# Nanobody design against an LLM class flavin-dependent oxidoreductase

The site posed a problem of mixed chemistry: a binder had to cover a patch of aliphatic side chains while also accommodating nearby arginines, aspartates and exposed backbone. The target was an LLM class flavin-dependent oxidoreductase from Pseudomonadota, possibly a single domain of it, and the binder was a 113-residue nanobody. None of these nanobodies was made or assayed, so all structures and binding effects here are predictions.

Target sequence: MLSRTQPRPDDAPDAALWDIQDPIVDAYLAALPAGCVPRIMGSRSVFVADSRAEAHALAEAGIRRSGLVKEPDGAQTLEMLIRRMDLHVGTPDDVIRSLRADRTLARVTDIACQVHPMDPPHAQTLRSIELIAREVAPALGLR

Starting nanobody: DVQLQASGGGSVQAGGSLRLSCVASQNIDNLESMGWYRQVPGSQRERVALIGRIFPNYAGSVEGRFTISRDNAKNSIYLQMNNLKPEDSAVYYCRAFGRGAYWGQGTQVTVSS

In silico complex, binder last:
């Protein structure tokens, strides 16, 4: 399974997730016995809401509650956190676009969507699952 | 292991279209993914598009203009290139990923302004 995010080296904090994960996929494929069909699960943090403002506000609240951000509020913008934690958050269109830009996902056989570390309230988590099933997955050709 | 034969390159005016084809010597159902890369002289090959089992991935510079597709019955992938720009001029290479990584021969695309 490919993790939803990976630590970056200190001297390249903005390195792309796929620079870390593509070699992992290559090593798996090289070790796969002849005739075996690849099974590669990619885990991603995904939260979808009806508006970008709602998605961002709930995601930010959840991330800051998680204890993963050590700096005072405002030291890292939500935009920075989304990029550094490899988050896919927004409207269905926003998330379709960001998932399509993820190079390693073109190489996996399955995607697992998780809400951690955004962890929105239960009702909004259910709405996110609904929007993923009704709008995001069909637009990406997932069934 | 896997031999890849690319074709469809040529010369076209800016704004025009071309369709590249890549035929694999083996059943592409057994490959993890395939794609197109391009190279201008003096630069490294850069990814243009990848296609695997779920959805394709594109470089930002070609998104919305290029479309990758596959036809398993013909053991082929294609790259439909629309609204071509002079900066799309390059040698285009087909690539496949399976037990190893394989390259095809390049096909030249030239877009004149």
């Amino acid at each position: 399974m490919l993790s939803r995010t990976q630590p970056r080296p200190d001297d390249a904090p903005d390195a792309a997730l796929w620079d870390i994960q593509d070699p992992i996929v290559d090593a798996y494929l090289a070790a796969l016995p002849a005739g075996c069909v690849p099974r590669i699960m990619g885990s991603r943090s995904v939260f979808v809401a009806d508006s970008r403002a709602e998605a961002h506000a709930l995601a930010e609240a959840g991330i800051r509650r998680s204890g993963l951000v050590k700096e005072p509020d405002g030291a890292q913008t939500l935009e920075m956190l989304i990029r550094r934690m490899d988050l896919h958050v927004g409207t269905p269109d926003d998330v379709i676009r960001s998932l399509r830009a993820d190079r390693t996902l073109a190489r996996v056989t399955d995607i697992a969507c998780q809400v951690h570390p955004m962890d929105p309230p239960h009702a909004q988590t259910l709405r996110s699952i609904e929007l993923i099933a009704r709008e995001v997955a069909p637009a990406l050709g997932l069934r | 292991d896997v031999q890849l034969q690319a074709s469809g390159g040529g010369s076209v005016q800016a704004g025009g279209s071309l369709r590249l084809s890549c035929v694999a010597s083996q059943n592409i159902d057994n490959l993890e993914s395939m794609g197109w890369y391009r190279q201008v002289p003096g630069s490294q090959r850069e990814r243009v598009a990848l296609i695997g089992r779920i959805f394709p991935n594109y470089a930002g510079s070609v998104e919305g203009r290029f479309t990758i597709s596959r036809d398993n019955a013909k053991n082929s992938i294609y790259l439909q290139m629309n609204n071509l720009k002079p900066e799309d001029s390059a040698v285009y290479y087909c690539r496949a990923f399976g037990r190893g990584a394989y390259w095809g021969q390049g096909t030249q695309v030239t877009v004149s302004s």

Residues are numbered sequentially along each chain, without an antibody numbering scheme. Every substitution was made in the nanobody, and each candidate was compared with the parent, meaning the best design up to that point.

Candidate 1. I54E, in CDR2, was predicted to be strongly deleterious. The isoleucine had lain against the target's L105, V108, I111 and L142, and with glutamate there was no reliable model of the complex. A carboxylate among these nonpolar side chains would probably lose its water without gaining a partner.

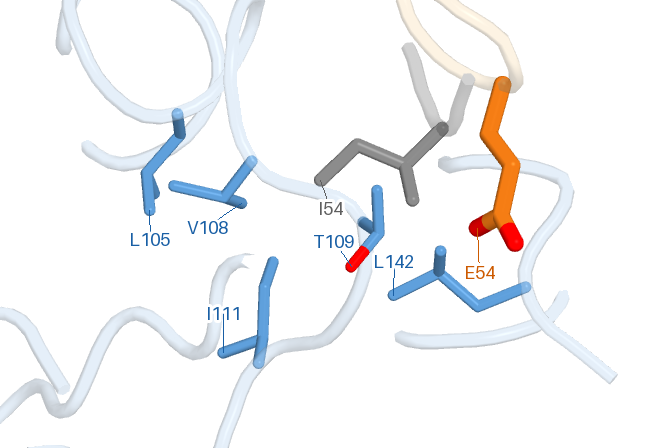
I54E overlaid on the parent's pose, with the old side chain in gray, the new one in orange and target residues L105, V108, T109, I111 and L142 in blue. These views use one predicted model apiece and draw its polar contacts as dashes; only those that persist from model to model count as bonds in the text.

Candidate 2. R99I, in CDR3, scored far below the parent. The arginine had formed a hydrogen bond to the backbone of target L32, in a loop. Isoleucine has no side-chain donor to replace that bond, which may be why the nanobody could no longer be placed with confidence.

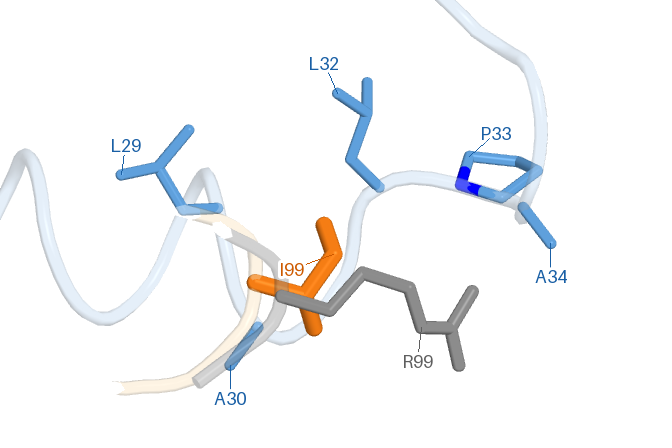
R99I overlaid on the parent's pose, near target L29, A30, L32, P33 and A34.

Candidate 3. G52A, in CDR2, ranked worse. The glycine had shared a main-chain hydrogen bond with target A106. The variant's pose was uncertain, but so close an approach between backbones may have left little room even for a methyl group.

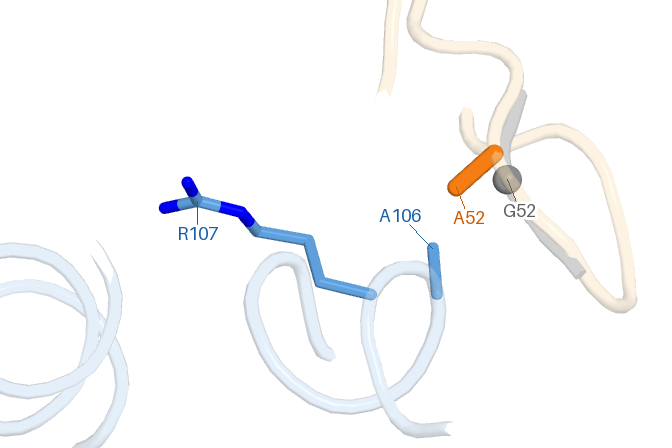
G52A beside target A106 and R107.

Candidate 4. G98F, in CDR3, came out behind in the prediction. The glycine had only grazed target L29, and the phenylalanine variant gave no dependable pose. So marginal a contact did not explain the loss; a change in the loop's shape was one possibility.

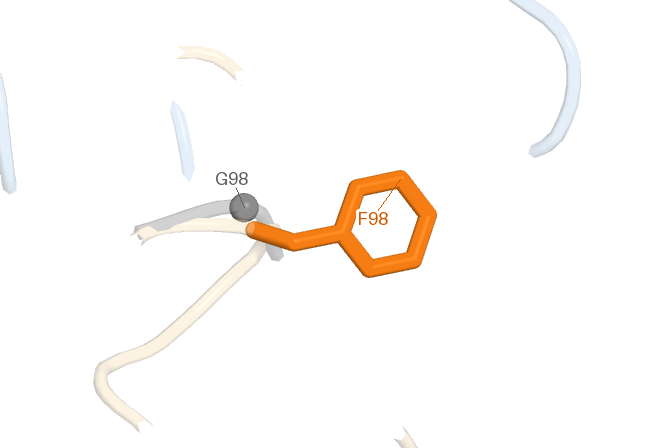
G98F, with no target residue near enough to be drawn.

Candidate 5. F55I, in CDR2, was inferior by the score. The aromatic ring had rested against target L99, R100, L105, I111 and L140, and without it the binding mode became uncertain. Isoleucine is also hydrophobic, but its smaller, branched side chain presumably could not cover the same surface.

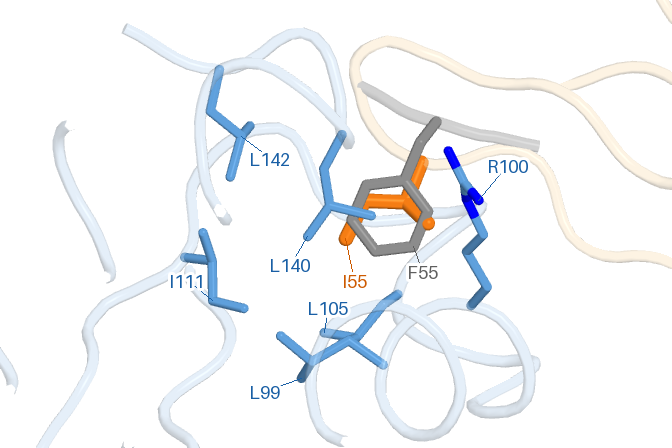
F55I among target L99, R100, L105, I111, L140 and L142.

Candidate 6. R99F scored below the parent. Like isoleucine, phenylalanine could not reproduce the CDR3 arginine's hydrogen bond to the backbone of target L32, and it too yielded no trustworthy complex. Together the two results suggested that nonpolar bulk was a poor exchange for a long, charged donor.

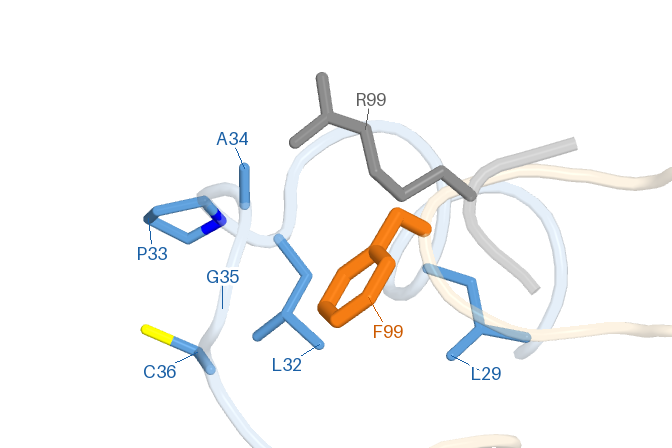
R99F near target L29 and the stretch from L32 to C36.

Candidate 7. R53D, in CDR2, was predicted to be deleterious. The arginine had leaned on target T109, and the aspartate variant was not docked convincingly. The shorter side chain may have lost that contact, or its negative charge may have suited the neighbourhood of target D110 poorly.

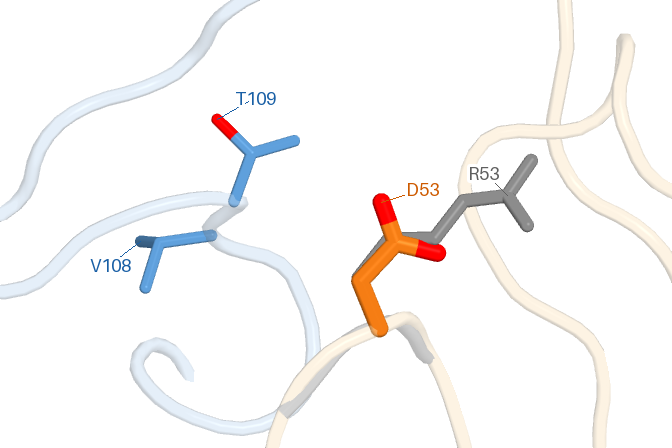
R53D next to target V108 and T109.

Candidate 8. G98P ranked worse than the parent. There had been only the glycine's faint contact with target L29 to lose, yet the model no longer settled on a pose. Proline restricts the backbone far more than glycine does, so CDR3 may have been forced into a less suitable conformation.

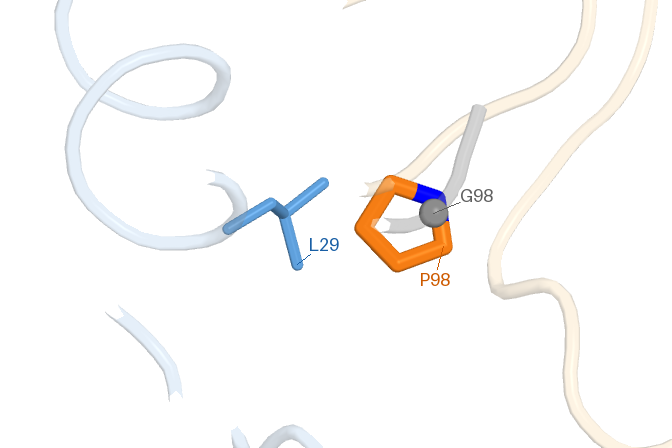
G98P near target L29.

Candidate 9. With G98I, the design came out behind and again had no reliable placement. The light touch on target L29 offered no explanation. Aromatic, cyclic and branched replacements had now all scored below glycine, hinting that its small size or backbone freedom mattered.

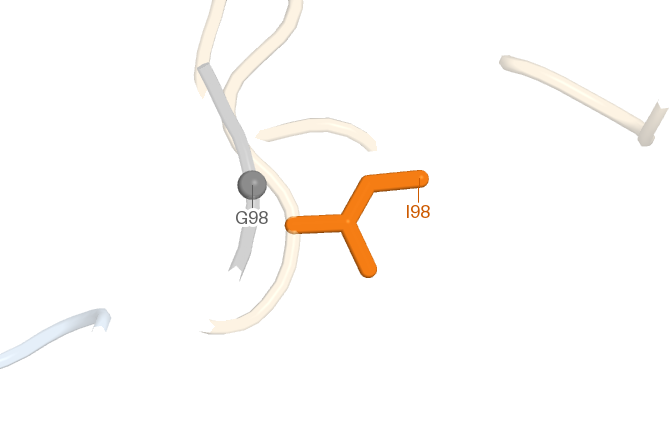
G98I, with no target residue within drawing distance.

Candidate 10. G52D was far inferior by the score, a larger loss than with alanine, and its pose was unresolved. Where the CDR2 glycine had bonded to the backbone of target A106, aspartate probably added the cost of burying a charge to that of crowding. The nearby target R107 apparently did not compensate.

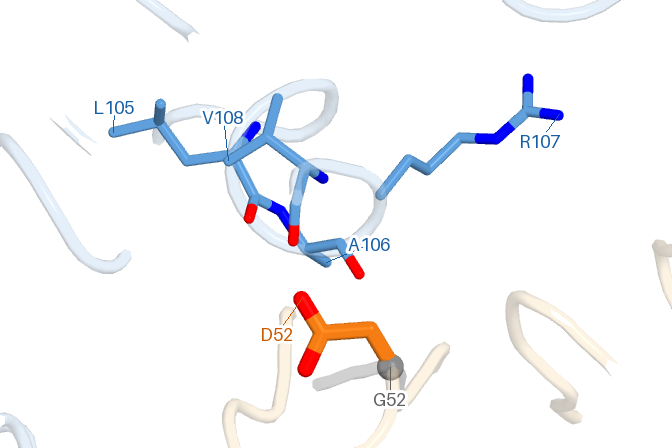
G52D overlaid on the parent's pose, beside target L105, A106, R107 and V108.

Candidate 11. I54L was predicted to be beneficial and became the parent. Leucine kept the contacts with target V108, I111 and L142, gave up L105, and reached T109 and D110 at the start of a strand. The neighbouring nanobody F55 traded contact with target I111 for L142. Moving the branch point one carbon outward seemed to improve the fit while keeping the position nonpolar.

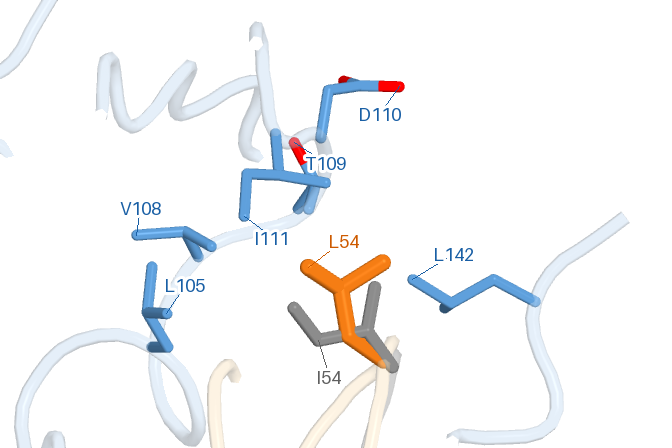
I54L among target L105, V108, T109, D110, I111 and L142.

Candidate 12. E32N, in CDR1, scored above the parent and was carried forward with I54L. Glutamate had touched target L29 and R107 and formed a salt bridge with the latter. Asparagine kept both contacts and replaced the salt bridge with hydrogen bonds to the side chain and backbone of R107. An amide can both donate and accept, which plausibly suited this spot better than a charge did. The gain came despite loss of the main-chain bond between nanobody G52 and target A106, so that bond was not indispensable.

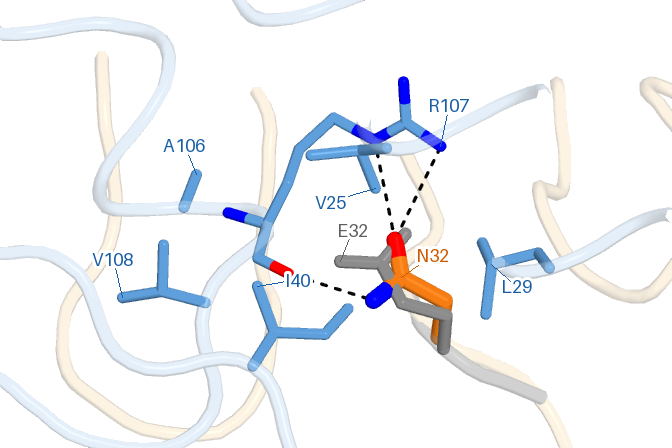
E32N with target V25, L29, A106 and R107 among the surrounding residues.

Candidate 13. F97K, in CDR3, ranked better and joined E32N/I54L in the new parent. Phenylalanine had lain against target R107. Lysine retained that contact, packed against target D26 and formed salt bridges with D22 and D26, which sit one turn apart on a helix. The two acids probably outweighed the repulsion from R107. Elsewhere, nanobody L50 gained contact with target W18, and F55 regained target I111.

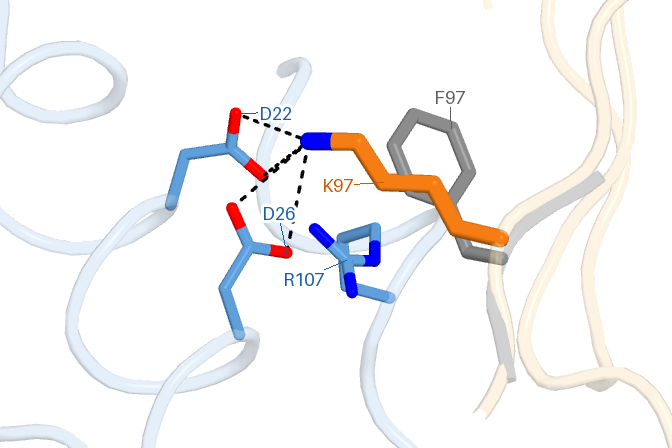
F97K with target D22, D26 and R107.

Candidate 14. The reversion L54I was inferior by the score, so leucine stayed. In this parent, leucine touched target T109, I111 and L142, whereas isoleucine touched L105, V108 and L142. Nanobody F55 also lost target I111, and a new hydrogen bond from nanobody R99 to the backbone of target P33 was not enough to offset the change. Leucine had now led in two backgrounds, perhaps through its better reach along the strand.

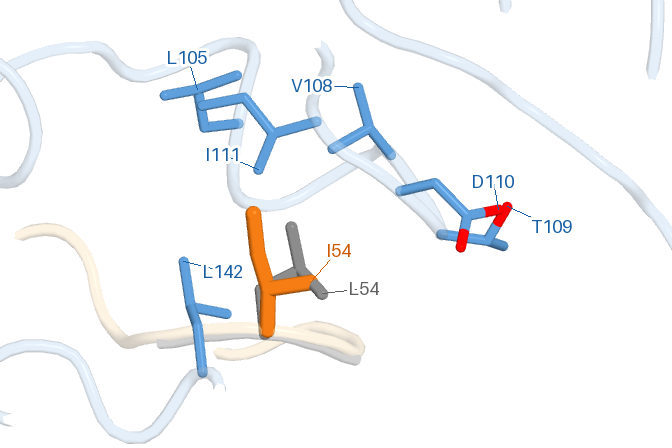
L54I among target L105, V108, T109, D110, I111 and L142.

Candidate 15. G98D came out behind in the prediction and was not kept. In place of glycine's slight contact with target L29, the aspartate's backbone formed a hydrogen bond to target R107. Nanobody N57 and Y58 gained bonds to the backbone of target D102 and R100, respectively, and nanobody R99 met target A30. However, nanobody K97 lost its salt bridge to target D22, while L50 and F55 lost target W18 and I111. As with the other replacements, giving up glycine may have disturbed CDR3, and the added hydrogen bonds did not make up for it.

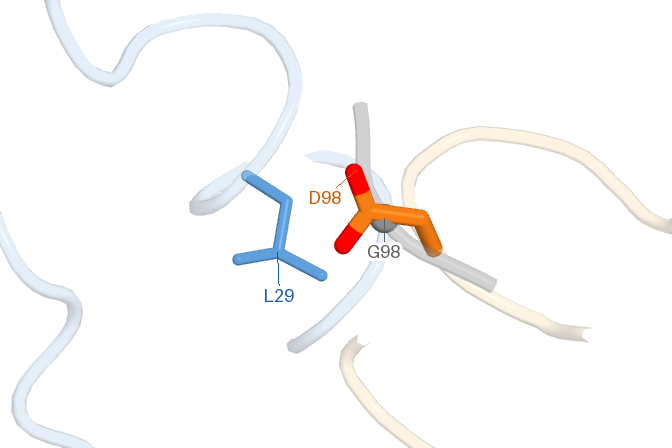
G98D near target L29.

The best design overall was candidate 13, carrying E32N/I54L/F97K. It ranked far better than the starting nanobody, although its predicted interface was only moderately confident.

Final nanobody: DVQLQASGGGSVQAGGSLRLSCVASQNIDNLNSMGWYRQVPGSQRERVALIGRLFPNYAGSVEGRFTISRDNAKNSIYLQMNNLKPEDSAVYYCRAKGRGAYWGQGTQVTVSS

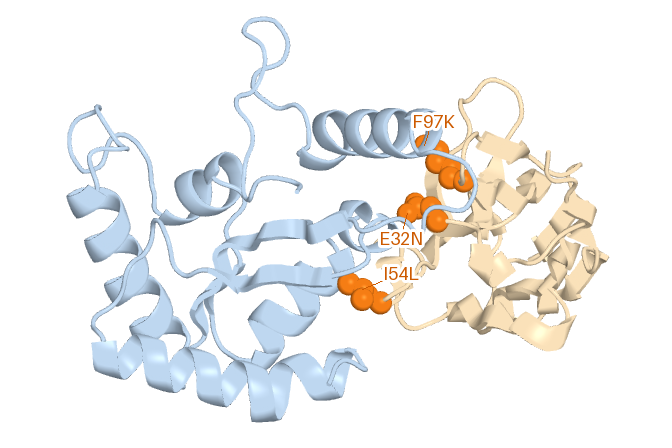
The final complex, with the target in pale blue, the nanobody in pale orange and the side chains that differ from the start as orange spheres.

The predictions favored a hydrophobic CDR2 core with well-matched polar groups around it. Nanobody F55 supplied a broad ring for the patch around target L99, L105, I111, L140 and L142, and leucine at 54 fitted beside it better than isoleucine. The preferred polar partners were an amide at 32 for target R107, a lysine at 97 for target D22 and D26, and an arginine at 99 for the backbone of target A30 and L32. Nanobody N57 also bonded to the backbone of target R100 and A101, and nanobody R47 remained close to the like-charged target R103, but neither position was varied. The predictions argued for keeping G52, R53 and G98, and for avoiding acids at 52 to 54, a smaller aliphatic residue at 55 and nonpolar side chains at 99.